A β-sheet poses a particular chemical problem for a binder: its face presents greasy and polar side chains side by side, while an exposed strand edge offers backbone groups that trade water for a partner only at the right geometry. The site considered here, on an ACT domain-containing protein from Dyadobacter, consisted mostly of strands, bordered by loops and a stretch of helix.

Target sequence: MENQPAGPSRISIYASDVNNVLSRILHTFGKSRFDVHYIQIFKTEDPELKLIIVEASFPKEMMTLIISRIEKIIEVHRAFAHLEEEQETKAL

Starting nanobody (VHH) sequence: EVQLVESGGGLVQPGRSLTLSCAASGFTSSIIFAGWYRQAPGKQRELVAAILRTSKQYADSVKGRFTISRDNAKNSIYLQMNSLRPEDTALYYCAALERGGLVAYWGQGTQVTVSS

The predicted pose of the binder on its target:
Amino acid sequence: MENQPAGPSRISIYASDVNNVLSRILHTFGKSRFDVHYIQIFKTEDPELKLIIVEASFPKEMMTLIISRIEKIIEVHRAFAHLEEEQETKAL
Amino acid sequence: EVQLVESGGGLVQPGRSLTLSCAASGFTSSIIFAGWYRQAPGKQRELVAAILRTSKQYADSVKGRFTISRDNAKNSIYLQMNSLRPEDTALYYCAALERGGLVAYWGQGTQVTVSS
Repeated sequence: MENQPAGPSRISIYASDVNNVLSRILHTFGKSRFDVHYIQIFKTEDPELKLIIVEASFPKEMMTLIISRIEKIIEVHRAFAHLEEEQETKAL
Repeated sequence: EVQLVESGGGLVQPGRSLTLSCAASGFTSSIIFAGWYRQAPGKQRELVAAILRTSKQYADSVKGRFTISRDNAKNSIYLQMNSLRPEDTALYYCAALERGGLVAYWGQGTQVTVSS
């Protein structure tokens, strides 16, 4: 049963090579026709590591598969998603 | 049953300080990632500060003013906010990921309002 329309989901990625990781992520999302809304990159206190935040729309049931694919990228140390628990009610 | 409960928000004047707390319960293993995010009206939810294991990250706009910390014994995550500015006004969310997990949990948020 089709439950809820896909809403924006947020993925956090800690990686050592931002450009290669972003290239692979955008390729994966493009092939799956997932729409990327937002990307932000943070330096960490570990100079070998950057934090990449990606907000994109994809089916909730695909979250685990997408995260598992991202974690298989050699430069990725850790990836995880933030679960959207309910539709936006008060945030703009 | 995982829960994250934020507290400590409020209305304060510019230049003052607040400490936000996030009480975590229901996790079956250690927390390896903890973060604070914020969302102001009309803006995207943005990362404020995070810890992955021992490595900390801060948004440029808060670096030097905010400090993230955690107390593993209490399963609590803190955000010390000093020198608050009106631009820091937002709903602040705690997020956490347990070891071995692929999905971080969100709290419900606590409102911080900084007005002159």

Every structure was predicted and every binding outcome inferred by computation, with nothing measured. Residues are numbered sequentially along each chain, without an antibody scheme.

In the starting model, binder F33 lay against target Y14 and F80, and the CDR3 backbone hydrogen-bonded to that of target A81 and L83. Framework residues also took part, with binder Y37 and W106 meeting target H82. Each design was made from, and compared with, the best sequence so far, called the parent sequence. Substitutions always refer to the binder.

## Design 1: S55T/A95V/L97F

Relative to the parent sequence, predicted binding deteriorated with S55T/A95V/L97F. Binder L97 had rested on target F80, while binder S55 only grazed the target's T44–D46 loop and binder A95 its H82. The variant could not be placed with confidence. All three side chains grew, so crowding was plausible, but no single substitution could be blamed.

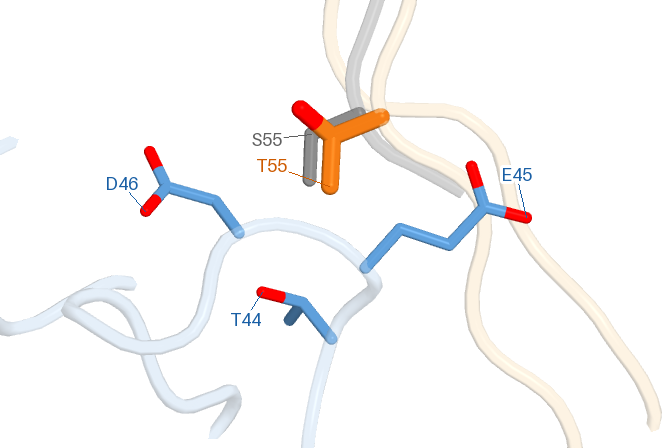
S55T beside target T44, E45 and D46, with the old side chain in gray, the new one in orange and target residues in blue. Only one of the repeated predictions is pictured each time, with dashes for its possible hydrogen bonds; the text goes by what most predictions agree on, which may be fewer bonds.

## Design 2: R53W/Q57Y

R53W/Q57Y was flagged for a possible loss of predicted affinity. Binder Q57 had hydrogen-bonded to target Y14 and lain against target Y14 and T44, whereas binder R53 had no consistent partner. No reliable pose emerged, though a rigid tyrosine ring may have fitted poorly where the flexible glutamine had been.

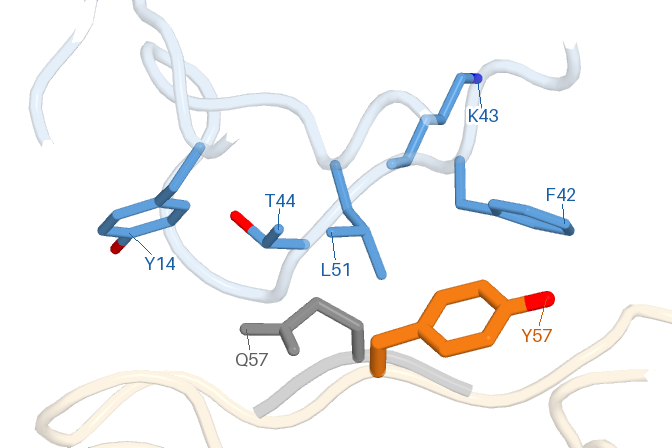
Q57Y with target Y14, F42, T44 and L51.

## Design 3: Q57L/Y58R/A104I

Following Q57L/Y58R/A104I, the target was expected to be bound about as well as by the parent sequence. Leucine at binder position 57 gave up target Y14, kept target T44 and reached the hydrophobic target residues F42 and L51. Binder I104 added contact with target H82 but lost the backbone hydrogen bond to target L83. Binder L52 also picked up target L51, while binder position 58 stayed peripheral. New packing may have offset the lost hydrogen bonds.

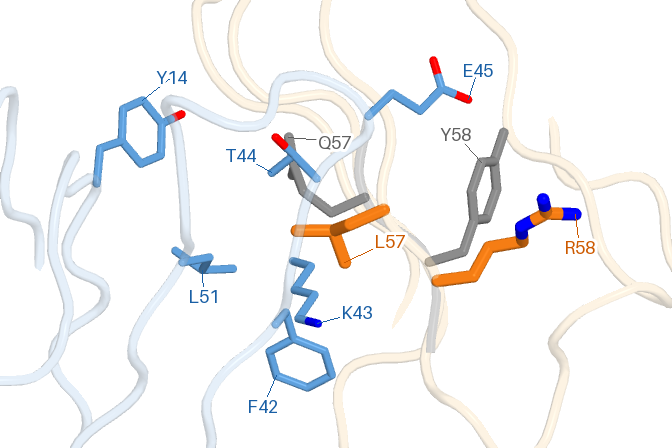
Q57L/Y58R with target Y14, F42, T44, E45 and L51.

## Design 4: Q57L/G100K

Q57L/G100K was evaluated for its effect on binding, and the computed call was neutral. Leucine could not form the hydrogen bond that binder Q57 made to target Y14, and binder G100 had only brushed target R78. The new contacts were uncertain, but a second neutral result with Q57L suggested that this bond was dispensable.

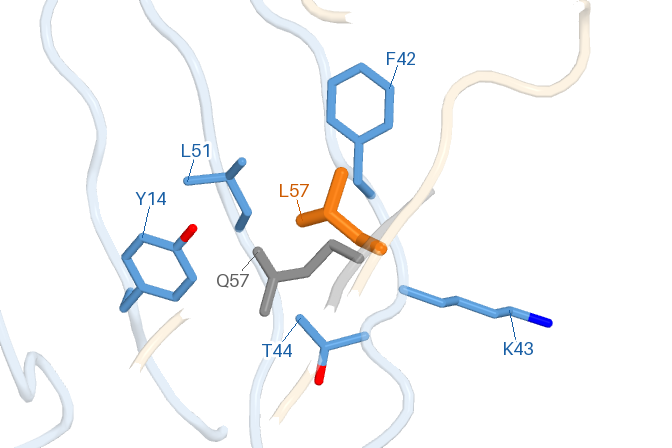
Q57L with target Y14, F42, T44 and L51.

## Design 5: A50F/L102V/A104S

The predicted effect of A50F/L102V/A104S was weaker binding. Binder L102 had leaned on I67 of the target helix, binder A104 had covered target F80, and binder A50 had just reached target Y14. Without a dependable pose, several readings remained: valine might have fallen short of the helix, serine might have suited an aromatic surface poorly, or phenylalanine might have lacked room.

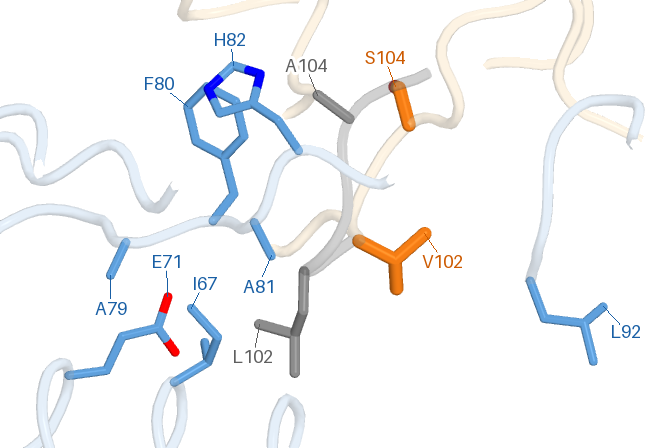
L102V/A104S with target I67, F80, A81 and H82.

## Design 6: R53W/V103L

With R53W/V103L, the binder was predicted to hold the target about as firmly as before. Binder L103 kept target L83 and added target A81, and binder L52 gained target R78, without evident benefit. Binder W53 found no steady partner. Its tolerance here pointed to Q57Y as the likelier liability in design 2.

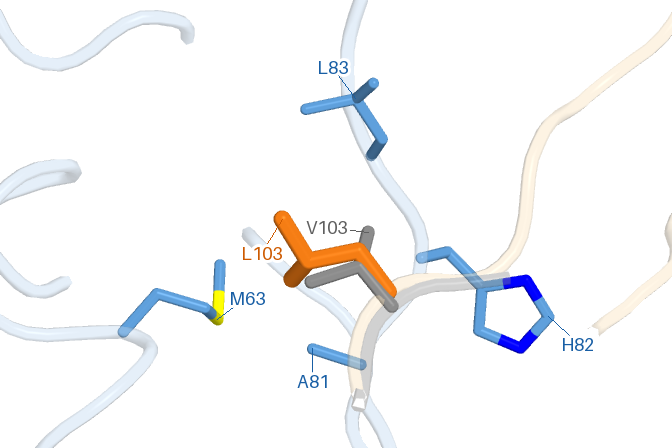
V103L with target M63, A81, H82 and L83.

## Design 7: F33Y/A50W/L52M

For F33Y/A50W/L52M, modelled binding deteriorated relative to the parent sequence. All three original residues had bordered target Y14, with binder F33 also touching target F80. The variant had no trustworthy pose. Both designs with a large aromatic at binder position 50 had now fared worse, which suggested limited space there, although neither changed that position alone.

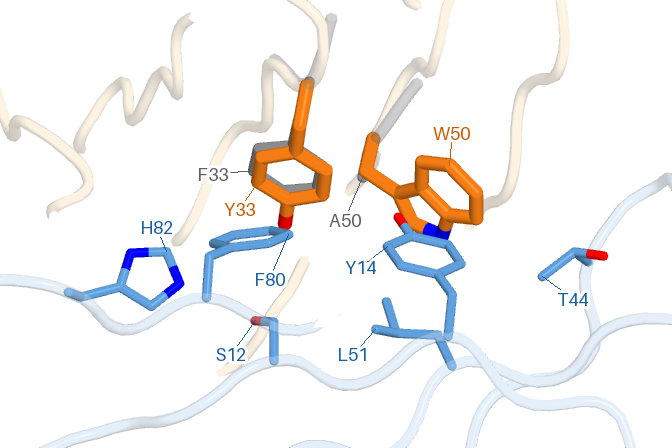
F33Y/A50W laid onto the earlier design's pose, with target S12, Y14, L51 and F80.

## Design 8: I32T/L52F

I32T/L52F was flagged for a large possible gain in predicted affinity. In CDR2, binder L52 had contacted only target Y14, whereas phenylalanine spanned target Y14, L49 and R78. A broad ring suits such a patch, since it can lie against an aromatic ring, an aliphatic chain and an arginine. In CDR1, threonine largely gave up the contact that binder I32 had made with target R78. The contacts thus pointed to L52F, though it was not tested alone. Both substitutions entered the parent sequence.

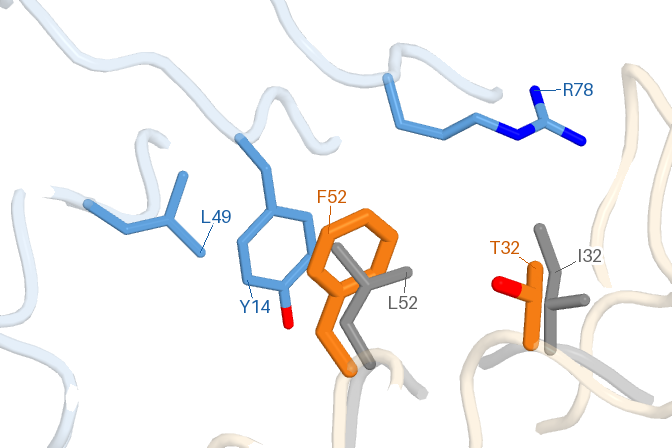
I32T/L52F with target Y14, L49 and R78.

## Design 9: F33S/L97I

Following F33S/L97I, the target was expected to be bound far worse than by the new parent sequence. Binder F33 had bridged target Y14 and F80, with binder L97 also covering the latter. No confident placement was found. Small, polar serine probably left these rings uncovered, and the different branching of isoleucine may have added to the cost.

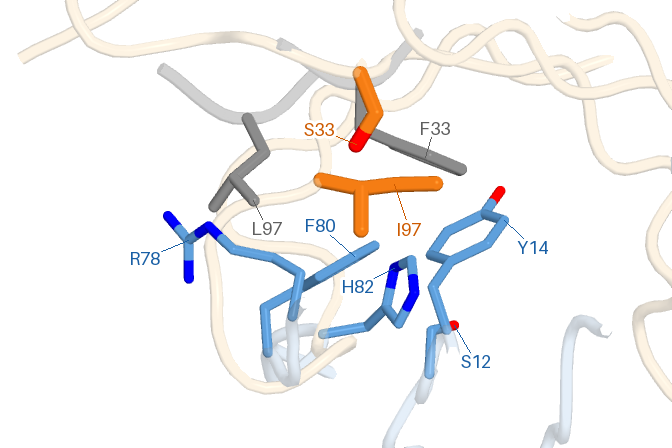
F33S/L97I laid onto the earlier design's pose, with target Y14, R78 and F80.

## Design 10: S30P/G100S/V103F

When S30P/G100S/V103F was evaluated for binding, the computed call was favorable. Binder V103 had touched only target L83, but phenylalanine also reached target A81, H82 and the helical M63. Nearby, the backbones of binder E98 and R99 gained hydrogen bonds to target R78, and binder Y105 settled against target L83.

Binder P30 made no steady contact and binder S100 only skimmed target R78, so the larger hydrophobic ring was the simplest explanation. However, adding proline or removing glycine can also help by restricting a loop. All three substitutions were carried forward.

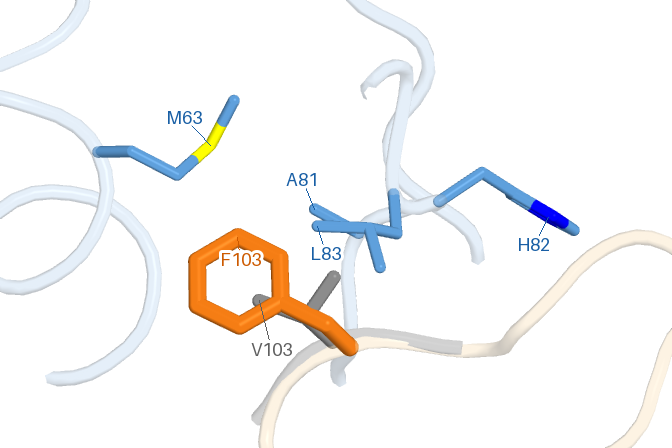
V103F with target M63, A81, H82 and L83.

## Design 11: F52Y/Y58F/G101E

The predicted effect of F52Y/Y58F/G101E was neither stronger nor weaker binding. Binder Y52 kept target Y14, L49 and R78, suggesting that the ring mattered and its hydroxyl was tolerated. Binder F58 remained marginal. Binder E101 retained the backbone hydrogen bond to target R78 but showed no salt bridge, and binder R99 lost its bond to that arginine.

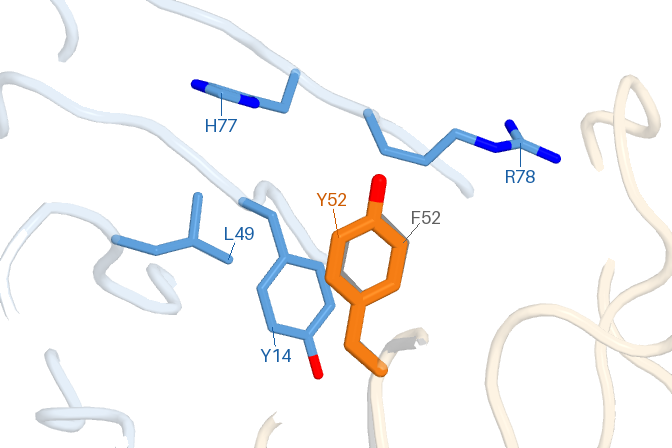
F52Y with target Y14, L49, H77 and R78.

## Design 12: S55N/R99W

With S55N/R99W, the modelled binder held the target about as firmly as the parent sequence did. Binder N55 still only grazed the target around T44–D46. Binder W99 preserved the hydrogen bond to target R78, and because that bond used the backbone, the side chain presumably mattered little.

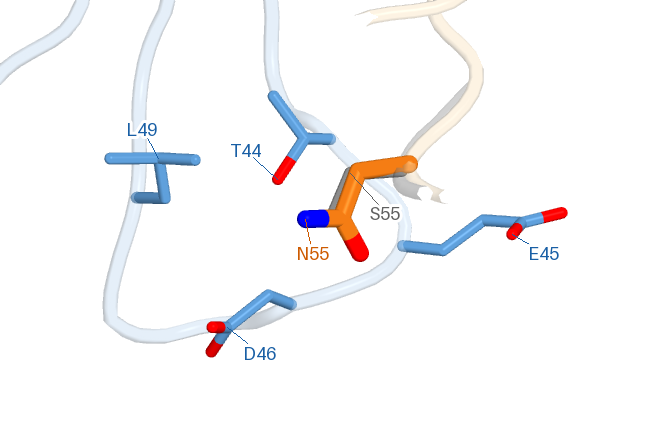
S55N with target T44, E45, D46 and L49.

## Design 13: S100D/F103S

Relative to the parent sequence, S100D/F103S weakened predicted binding. Binder S103 kept target A81 and L83 but lost target M63 and H82, while binder D100 scarcely met target R78 despite their opposite charges. Binder Y37 lost its hydrogen bond to target H82, and binder A104 lost both its contact with that histidine and its backbone bond to target L83.

Binder R45 and W106 gained contact with target E84, and the tryptophan also bonded to the backbone of target H82, apparently without compensating. The pattern fitted an anchoring role for binder F103.

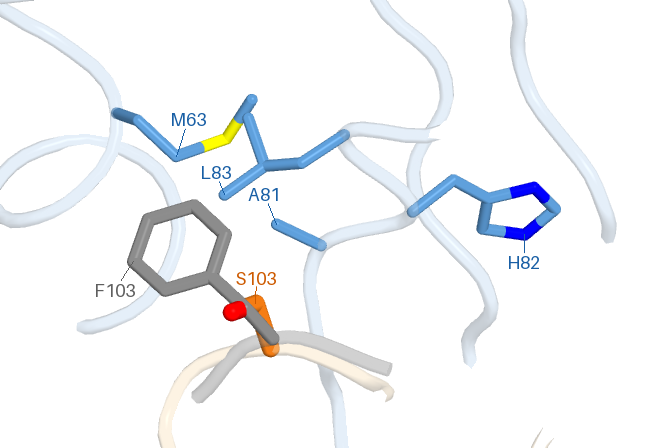
F103S with target M63, A81, H82 and L83.

## Design 14: Y58F/S100T

Y58F/S100T was flagged as probably leaving predicted affinity unchanged. Binder F58 just brushed target F42, as binder T100 did target R78. Conservative substitutions at the rim seemed to have little to gain or lose.

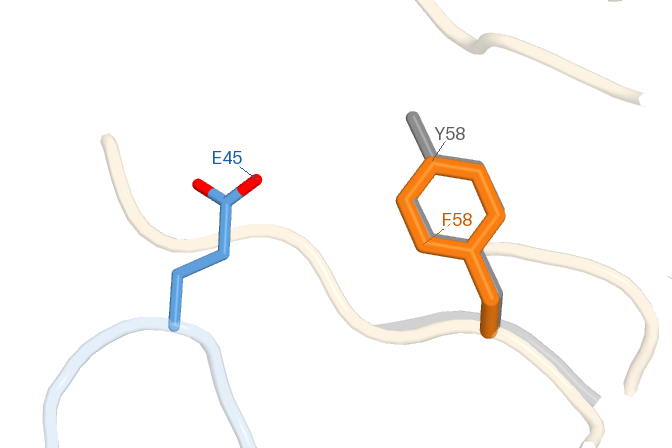
Y58F with target E45.

## Design 15: F33I/L102G

Following F33I/L102G, the target was expected to be bound far worse than by the parent sequence. No reliable pose was obtained. Isoleucine, though hydrophobic, may not have spanned target Y14 and F80 as binder F33 had. Glycine removed the side chain that had met target I67, and may have loosened the backbone paired with target A81. Either substitution could have dominated.

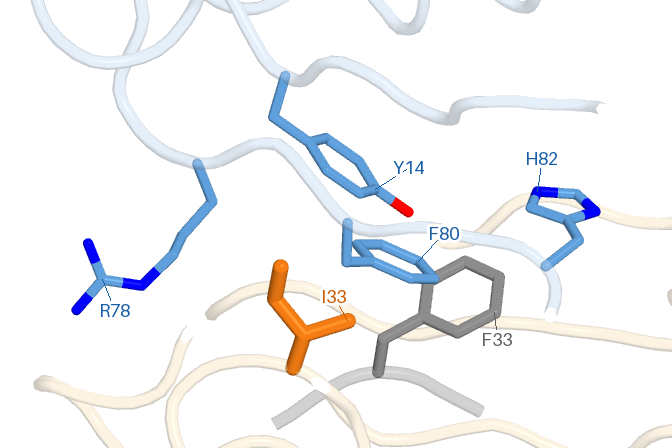
F33I with target Y14, R78, F80 and H82.

## Design 16: F52L/L102P

F52L/L102P was evaluated for binding, and the computed call was strongly unfavorable. Binder position 52 reverted to leucine, which had covered less of the target's Y14, L49 and R78 patch. Proline, with no amide hydrogen and a constrained backbone, could have disrupted the pairing of binder position 102 with target A81. The pose was too uncertain to confirm either explanation.

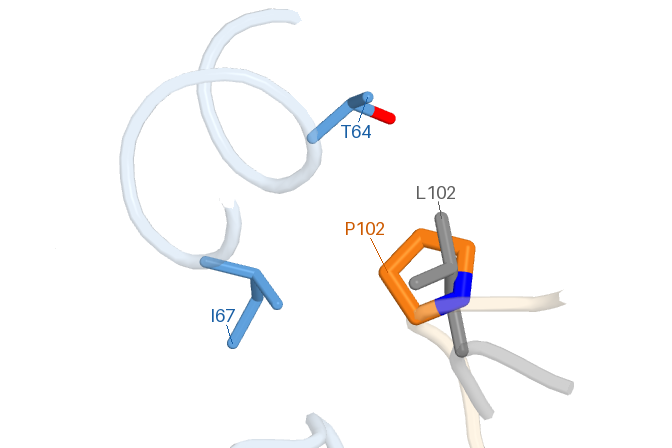
L102P with target T64 and I67.

## Design 17: F52V/Y105N

The predicted effect of F52V/Y105N was much weaker binding. Two binder rings were removed, one from target Y14, L49 and R78 and the other from target L83. The complex could not be modelled confidently, but valine was probably too short for the first patch, and asparagine may have been too small and polar for the second.

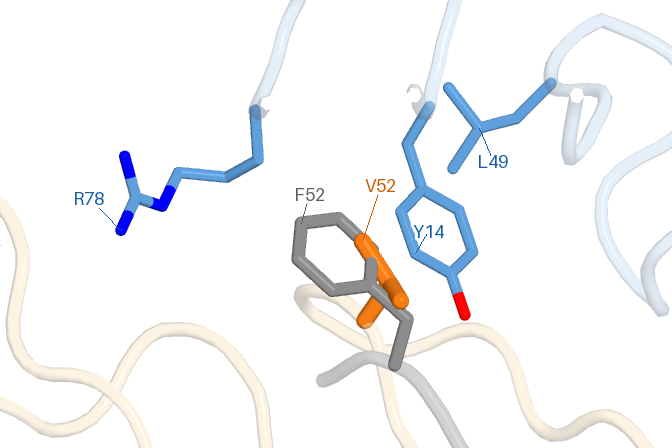
F52V with target Y14, L49 and R78.

## The best sequence and its lessons

Design 10 ranked best overall, carrying S30P/I32T/L52F/G100S/V103F. Its predicted binding was far better than that of the start, and its interface was modelled with moderate confidence.

Final sequence: EVQLVESGGGLVQPGRSLTLSCAASGFTSPITFAGWYRQAPGKQRELVAAIFRTSKQYADSVKGRFTISRDNAKNSIYLQMNSLRPEDTALYYCAALERSGLFAYWGQGTQVTVSS

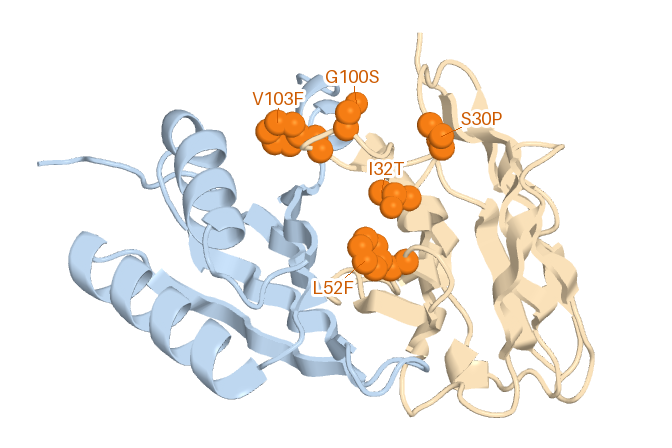
The whole final complex, with the target in pale blue, the binder in pale orange and side chains that differ from the start as orange spheres.

The predictions favored a binder that covered this sheet with aromatic rings: F33 across target Y14 and F80, phenylalanine or tyrosine at binder position 52 against target Y14, L49 and R78, and binder F103 between target M63 and A81–L83. Hydrophobic support came from binder L102 on target I67, binder L97 on target F80 and binder Y105 on target L83. Backbone hydrogen bonds tied CDR3 to target R78, A81 and L83. The framework contacts, binder Y37 and W106 on target H82 and binder L47 on target F42 and I53, were present but never tested by substitution.

Binder positions 58 and 99–101 tolerated varied side chains, and position 57 accepted leucine. Because substitutions always came in groups, the warnings remained inferences. The predictions favored avoiding bulky aromatics at binder position 50, avoiding shorter residues or proline at 102, and above all keeping the rings at 33, 52 and 103.